The binder covers a patch of Flavobacteriaceae Immunity protein 53 made largely of strands and loops, where acidic side chains lie beside tyrosines and aliphatic residues. It is a 122-residue nanobody that reaches this surface with all three CDR loops. Every structure and binding outcome here is predicted, not measured.

Target sequence: MKIKWEPYNPEWIIEIAKEQIPEENEIIDNLKQCIKCFKESKAYYYFVYSENPNEPNSDWQFDENIILYSKENGEIVLDILKGKKIGGIEFLSRL

Starting nanobody: EVQVVESGGGLVQPGGSLRLSCAASGFTFPFGASYVGWYRQAPGNQHERVAIISRSNITIYPDSVKGRFTISRDNAKNTGYLQMNSLKSEDTAVYYCATSGPDDDDGDVEYWGQGTQVTVSS

Structure prediction before any mutation:
């Protein structure tokens, strides 16, 4: 499978994050950097990609996930990496 | 080609336990199927989804099995699992594992195994 990065507009995520997790200033700031994505499937987009996630020296080191509610996109999961980078987004309603 | 094979079914008494396995192979990228799903079908019925573990490790269960079934996976082994406890006769069915992954062209292809029989009987 070839990795295809596409432009992405994260504003809708930023808006719901400000409403639902307003205390997470660093995460909200890092969402502004999610201006391109790699769509692994209809239900999962990467904002950071590594062939070897969670391996030593990987760029994709999982830290925590955060569940947000969107009226238009349903429940979503943000995968937060160490350093509060945004690793990806999962659309639970598309499963 | 991506391939999915279920195992671990069998005959068990009510109140018993079984653990099903779902072995996936043939991925052309690191194992990271978008989700693993378990479904079941009794004769004459449609498939019922009994567990999902999402790409982000969120688990989803219908009320009929919540608290009794637990889905998990081991990404290093490309294997999903369904732990079934407190089994009842109404859990008798063929259990199927499904996953999805990107592939050529339009992506979003679901892959299903052939099923494994679970029979709960006194």
């Amino acid at each position: 499978m070839k990795i295809k990065w596409e432009p992405y507009n994260p504003e809708w995520i930023i808006e719901i994050a400000k409403e639902q997790i307003p205390e997470e200033n660093e995460i909200i700031d890092n969402l502004k950097q999610c201006i391109k994505c790699f769509k692994e499937s209809k239900a999962y987009y990467y904002f950071v990609y590594s062939e070897n996630p969670n391996e030593p020296n990987s760029d994709w080191q999982f830290d925590e996930n955060i569940i947000l509610y969107s009226k238009e996109n349903g429940e979503i999961v943000l995968d937060i990496l160490k350093g509060k980078k945004i690793g990806g987004i999962e659309f639970l309603s598309r499963l | 080609e991506v391939q999915v094979v279920e195992s671990g079914g069998g005959l068990v008494q009510p109140g018993g336990s079984l653990r099903l396995s779902c072995a996936a192979s043939g991925f052309t990228f690191p194992f990271g199927a978008s989700y693993v799903g378990w479904y079941r079908q009794a004769p004459g019925n449609q498939h019922e989804r009994v567990a999902i573990i999402s790409r982000s490790n969120i688990t989803i269960y219908p009320d009929s099995v919540k608290g009794r079934f637990t889905i998990s996976r081991d990404n290093a082994k490309n294997t999903g699992y369904l732990q079934m406890n407190s089994l009842k006769s109404e859990d008798t069915a063929v259990y199927y594992c499904a996953t999805s992954g990107p592939d050529d062209d339009d992506g979003d292809v679901e892959y299903w195994g052939q099923g494994t029989q679970v029979t709960v009987s006194s």

Numbering is sequential along each chain, not by an antibody scheme. Each candidate is made from, and compared with, the parent, meaning the best design so far.

## Candidate 1

Predicted binding deteriorates sharply after R55F, I58E and D108Y. In the parent's CDR2, Arg55 forms a salt bridge with target Glu40, and Ile58 rests against target Ile67, Val77 and Leu92. In CDR3, Asp108 hydrogen-bonds to the backbone of target Lys42. The candidate cannot be placed reliably. Lost polar bonds and a charge on a hydrophobic patch are both plausible causes.

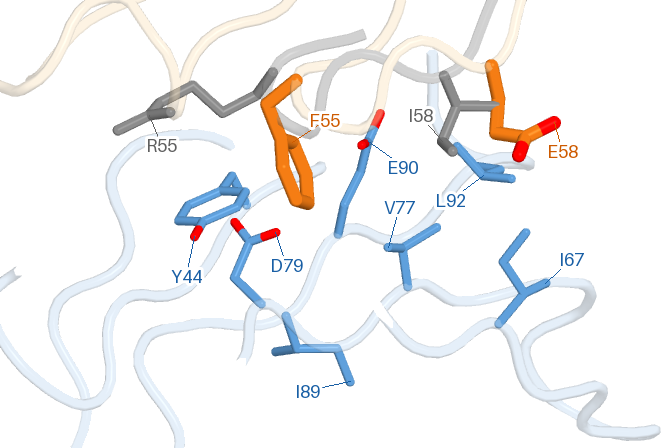
R55F and I58E near target Tyr44, Ile67, Val77 and Leu92, with old side chains gray, new ones orange and target residues blue. Only one of the repeated predictions is pictured each time, with dashes for its possible hydrogen bonds; the text counts only contacts that most of the models share.

## Candidate 2

The computed outcome of D104E is no real change in binding. Neither acid makes steady target contact from this CDR3 position, and the parent stays.

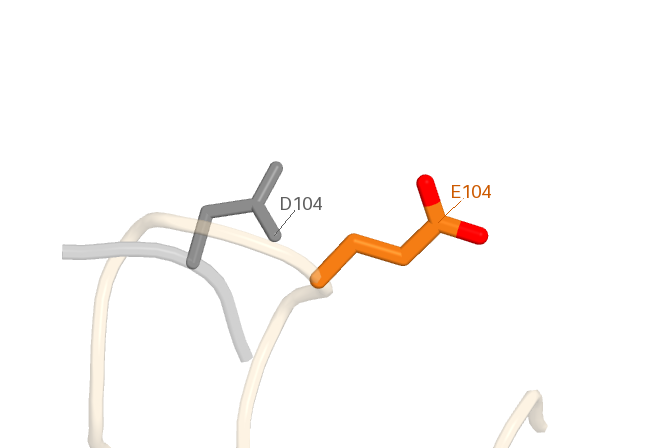
D104E, with no target residue close enough to draw.

## Candidate 3

The takeaway for S54R, R55Q and S56R is that predicted binding falls steeply. The parent's CDR2 serines both hydrogen-bond to target Glu90, and Ser56 also to target Asp79. No dependable pose emerges. Arginines complement these acids in charge but may be too bulky, and losing binder Arg55 may add to the cost.

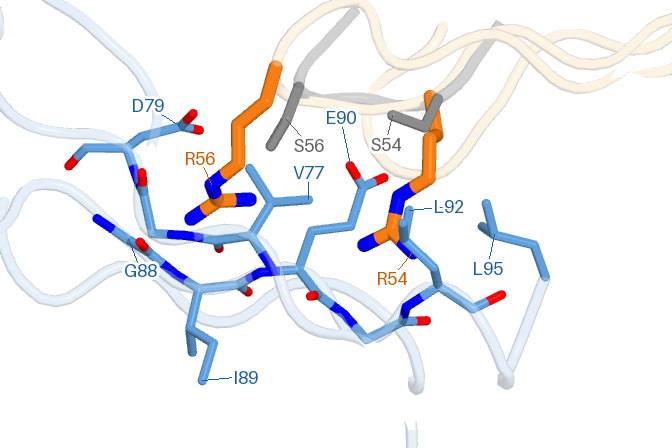
S54R and S56R laid onto the parent's pose, near target Asp79 and Glu90.

## Candidate 4

What S54T does is greatly reduce predicted binding. Binder Ser54 hydrogen-bonds to target Glu90, and although threonine keeps the hydroxyl, the complex can no longer be modelled with confidence. The site probably lacks room for the extra methyl.

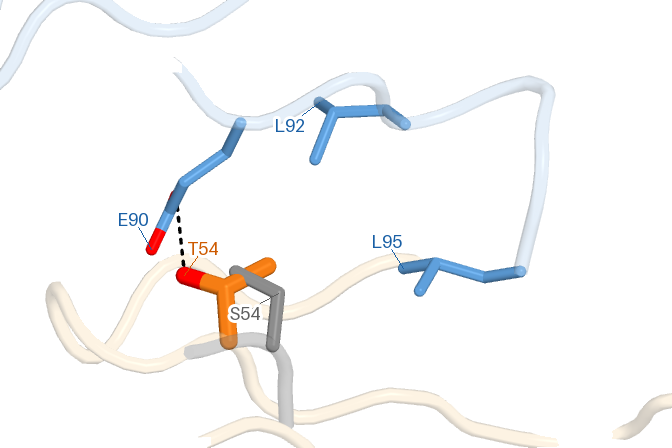
S54T beside target Glu90, Leu92 and Leu95.

## Candidate 5

Together, P30G and G107T are predicted to favor complex formation. CDR1 position 30 has no steady contact before or after. In CDR3, Thr107 now grazes target Glu40, Ser41 and Lys42, while binder Asp108 stops packing against Ser41. These small changes do not explain the gain, though altered loop flexibility might. Both swaps carry forward.

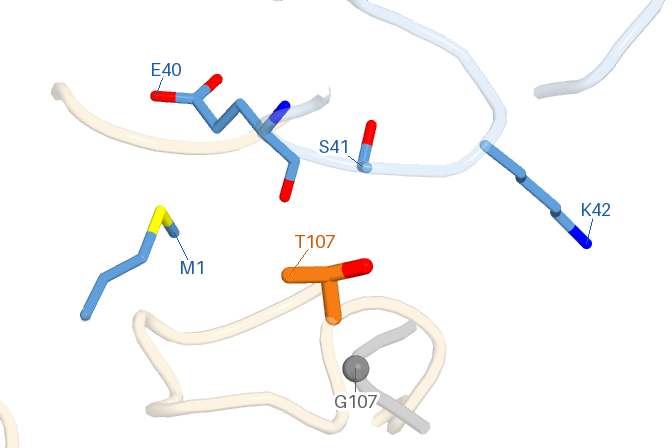
G107T near target Glu40, Ser41 and Lys42.

## Candidate 6

Modelled binding remains comparable after D106G. Neither aspartate nor glycine steadily engages the target from this CDR3 position, so the side chain appears dispensable in this parent. The swap is not kept.

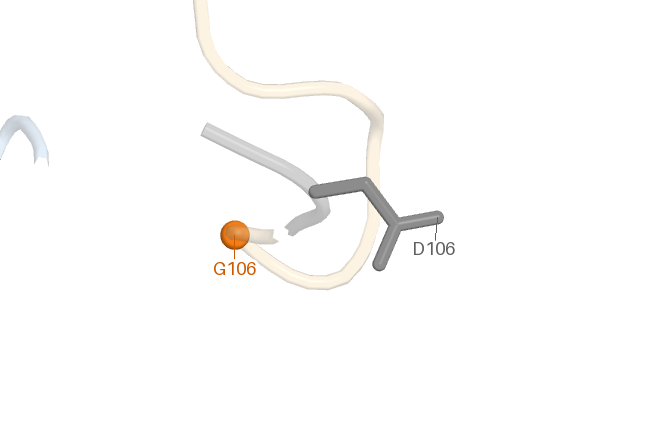
D106G, with no target residue within drawing range.

## Candidate 7

The outcome of D108E is a gain in predicted binding. Binder Glu108 keeps the hydrogen bond to the backbone of target Lys42 and packs against target Ser41 instead of Lys42. Elsewhere, binder Asp106 meets target Met1, and binder Arg55 loses its salt bridge to target Glu40. The longer acid may let CDR3 settle more comfortably. This becomes the parent.

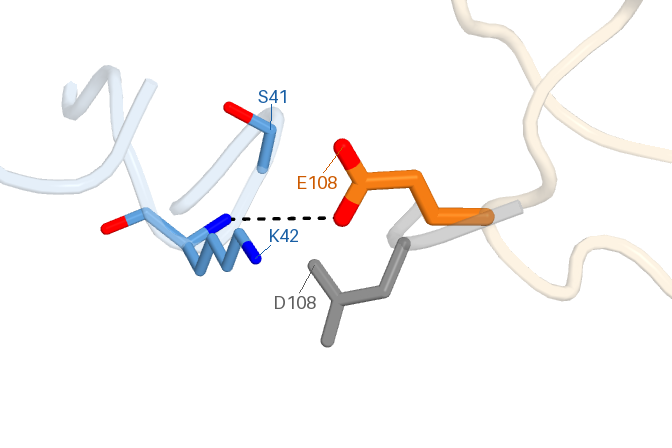
D108E beside target Ser41 and Lys42.

## Candidate 8

For R55Y with E108Q, the takeaway is much weaker predicted binding. Binder Tyr55 keeps the backbone hydrogen bond to target Glu90 but trades target Tyr46 for Ser41 as a bonding partner. Binder Gln108 leaves target Lys42 for Glu40. The pose shifts, suggesting that one or both original side chains help set the nanobody's orientation.

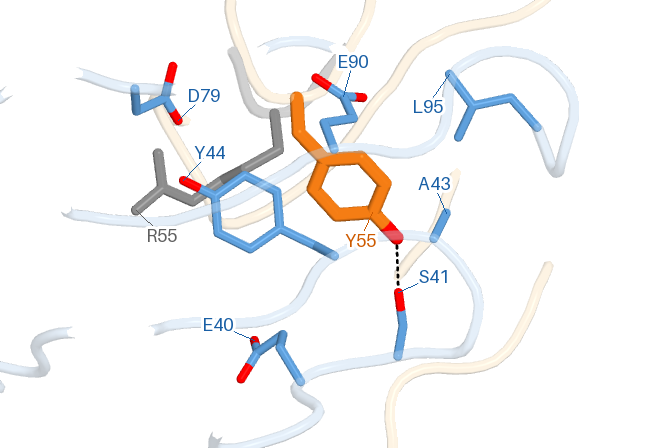
R55Y among target Ser41, Tyr44, Glu90 and Leu95.

## Candidate 9

What S54A and S56R do is cut predicted binding drastically, leaving no trustworthy pose. Both CDR2 hydroxyls that bond to target Glu90 disappear. Arginine may also crowd the spot where binder Ser56 fits against target Val77 and Asp79.

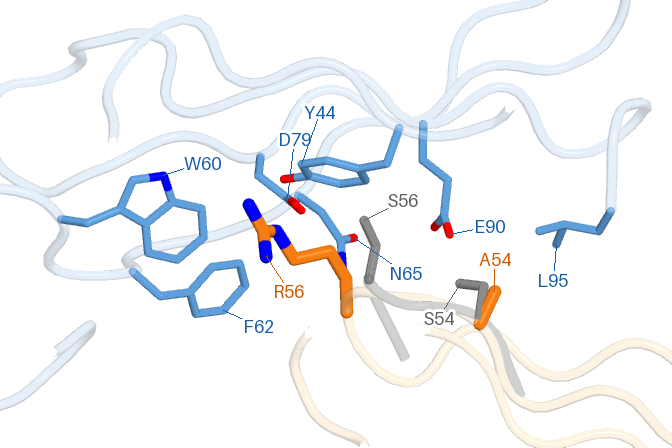
S54A and S56R laid onto the parent's pose, near target Asn65, Asp79 and Glu90.

## Candidate 10

S34G with D106G is expected to disfavor complex formation. CDR1 position 34 has no steady contact either way. Binder Asp106 now packs against target Met1 and bonds to its backbone, whereas glycine only brushes it. That loss could matter in this parent, although D106G is neutral in the earlier one, or Gly34 could loosen CDR1.

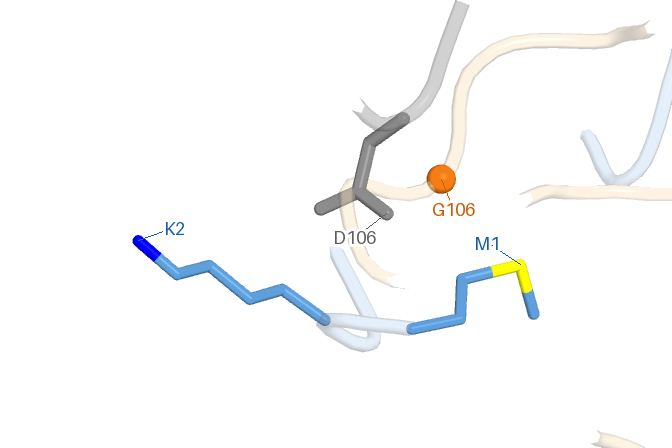
D106G near target Met1 and Lys2.

## Candidate 11

After V36I, I58K and E108D, computed binding deteriorates severely, with no reliable placement. Binder Val36 has no steady target contact, and E108D undoes an earlier gain. I58K puts a charge where the parent meets target Ile67, Val77 and Leu92, a likely mismatch that is not tested alone.

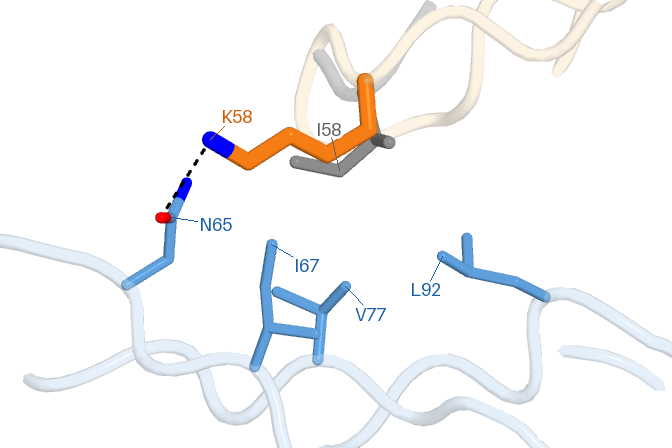
I58K facing target Ile67, Val77 and Leu92.

## Candidate 12

The outcome of A33H, S54A and I58S is a large predicted loss of binding. Binder Ala33 only skims target Glu40, but the other swaps remove a hydroxyl bonded to target Glu90 and hydrophobic cover for target Val77 and Leu92. No convincing pose forms, and any of the three could contribute.

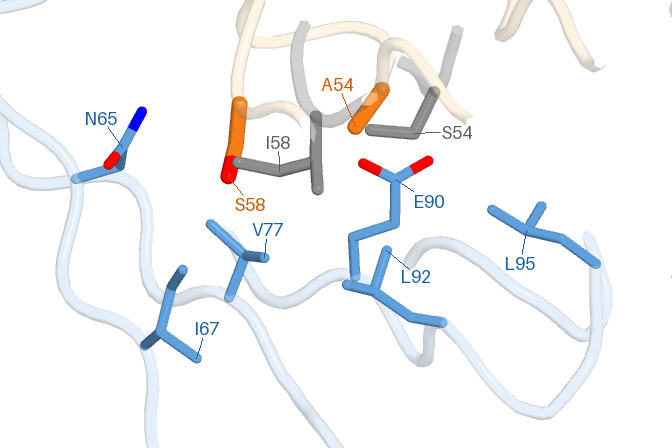
S54A and I58S near target Val77, Glu90 and Leu92.

## Candidate 13

The takeaway for D104E on the current parent is that predicted binding holds steady. The position still lacks lasting target contact. The salt bridge from binder Arg55 to target Glu40 returns without evident benefit, and the parent is retained.

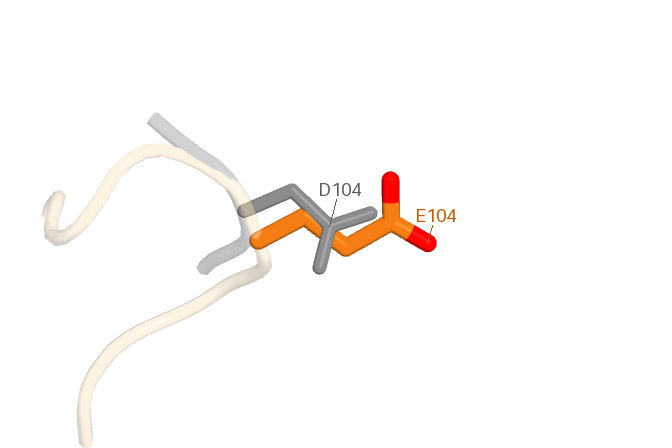
D104E, with no target residue near enough to show.

## Candidate 14

What A33P, G101A and D106G do is boost predicted binding greatly. Binder Pro33 and Ala101 make no steady contact, and position 106 leaves target Met1 to graze Lys2, Lys4, Phe38 and Lys39. The pose shifts, and binder Phe29 gains packing against target Phe38, Glu40 and Tyr46. Binder Tyr35 and Arg55 lose packing against target Leu95 and Tyr46, respectively.

The swaps may reshape CDR1 and CDR3 so that Phe29 seats better, but none can take individual credit. All three enter the new parent.

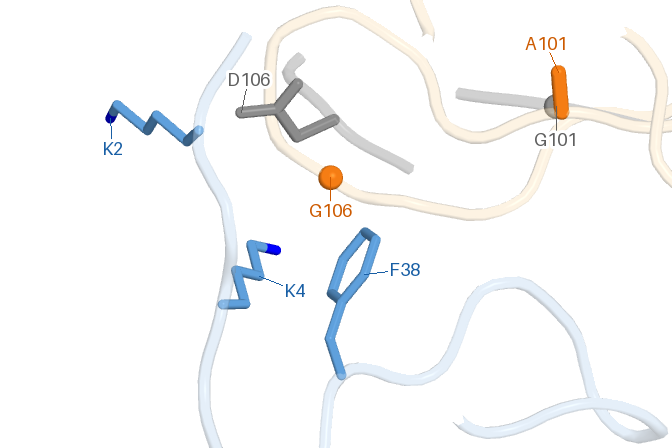
G101A and D106G near target Lys2, Lys4 and Phe38, with the old binder laid onto the new pose.

## Candidate 15

G30E with P102V is predicted to strongly disfavor complex formation. Binder Gly30 lightly touches target Glu51, so glutamate brings like charges together. In CDR3, Val102 contacts target Met1 and Glu40, where proline meets Phe38 and Glu40. Binder Phe29 also loses its new packing. Repulsion, a changed loop shape or both may be responsible.

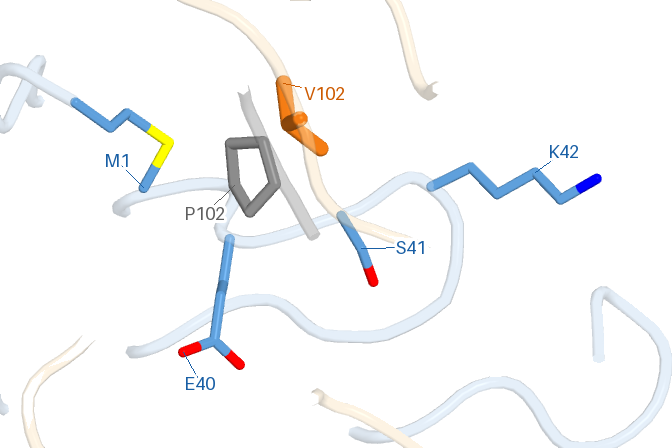
P102V near target Met1 and Glu40, with the old binder laid onto the new pose.

## Candidate 16

Modelled binding deteriorates after F31Q. In CDR1, Phe31 lies against target Tyr46, Tyr49, Pro53 and Trp60. Glutamine adds a hydrogen bond to Tyr46 but loses Tyr49 and Trp60, suggesting that this ring-rich patch is better served by aromatic packing.

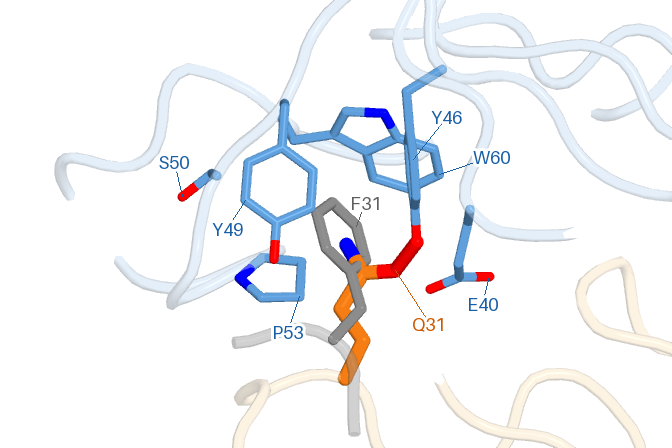
F31Q among target Tyr46, Tyr49, Pro53 and Trp60.

## Candidate 17

The computed outcome of E108N is a heavy loss of binding. Binder Asn108 still touches target Ser41, but its hydrogen bond goes to the backbone of target Glu40 instead of Lys42. Since aspartate also trails glutamate here, reach probably matters, and charge may too.

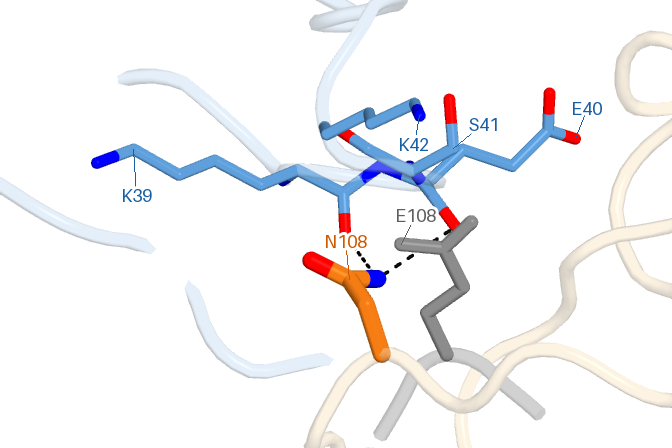
E108N beside target Glu40, Ser41 and Lys42.

## Candidate 18

For S34R, the takeaway is that predicted binding drops sharply. In this parent, Ser34 of CDR1 hydrogen-bonds to target Glu40. Arginine makes a salt bridge there, but binder Phe29 loses contact with target Glu40 and Tyr46. The added bulk seems to cost more than the charge pair returns.

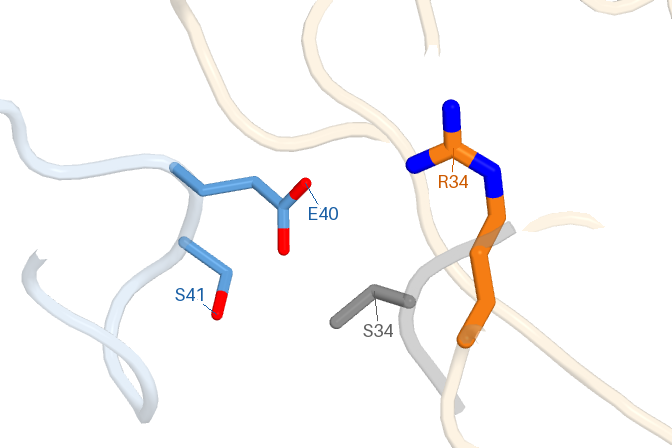
S34R beside target Glu40 and Ser41.

## Candidate 19

What S34K and D105M do is reduce expected binding substantially. Binder Lys34 fails to keep serine's bond to target Glu40. Binder Met105 loses the backbone hydrogen bond to target Lys4 and merely brushes Lys2. Binder Phe29 again loses packing, which fits crowding at position 34, though either swap could contribute.

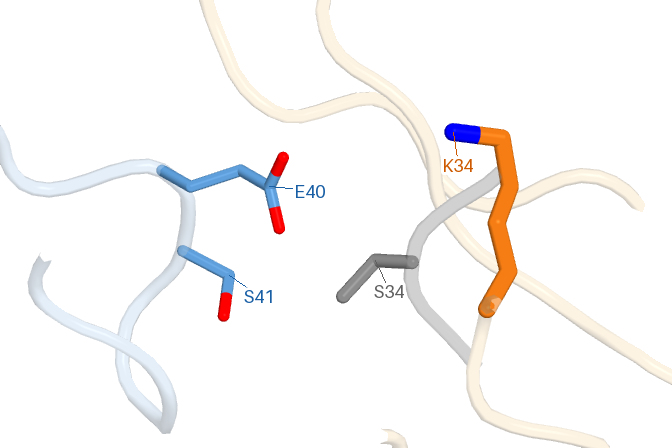
S34K near target Glu40 and Ser41.

## What the target wants

The best design is candidate 14, which carries P30G, A33P, G101A, D106G, G107T and D108E. Its interface is confidently modelled, and its predicted binding is far better than that of the starting nanobody.

Final nanobody: EVQVVESGGGLVQPGGSLRLSCAASGFTFGFGPSYVGWYRQAPGNQHERVAIISRSNITIYPDSVKGRFTISRDNAKNTGYLQMNSLKSEDTAVYYCATSAPDDDGTEVEYWGQGTQVTVSS

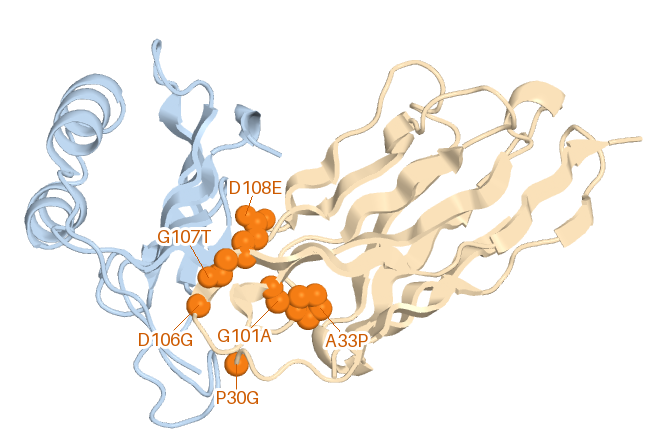
The final complex, with the target pale blue, the binder pale orange and side chains that differ from the start as orange spheres.

In CDR2, the predictions favor small hydroxyl side chains at 54 and 56, facing the acidic patch of target Asp79 and Glu90. Even threonine is poorly tolerated at 54. They also favor hydrophobic Ile58 against target Val77 and Leu92, and Arg55 against target Tyr44 and Tyr46, although positions 55, 56 and 58 are only changed alongside others.

In CDR1, they favor aromatic Phe29 and Phe31 on the target's ring-rich surface, and a small polar Ser34 beside target Glu40. In CDR3, they favor Glu108 reaching the backbone of target Lys42, with Pro102 retained against target Phe38 and Glu40. Combined swaps at loop positions with little direct contact can also improve predicted binding.

The models argue against charge at binder position 58, an acid next to target Glu51, a shorter side chain at binder 108, and long basic residues at binder 34, 54 or 56, however inviting the nearby target acids look.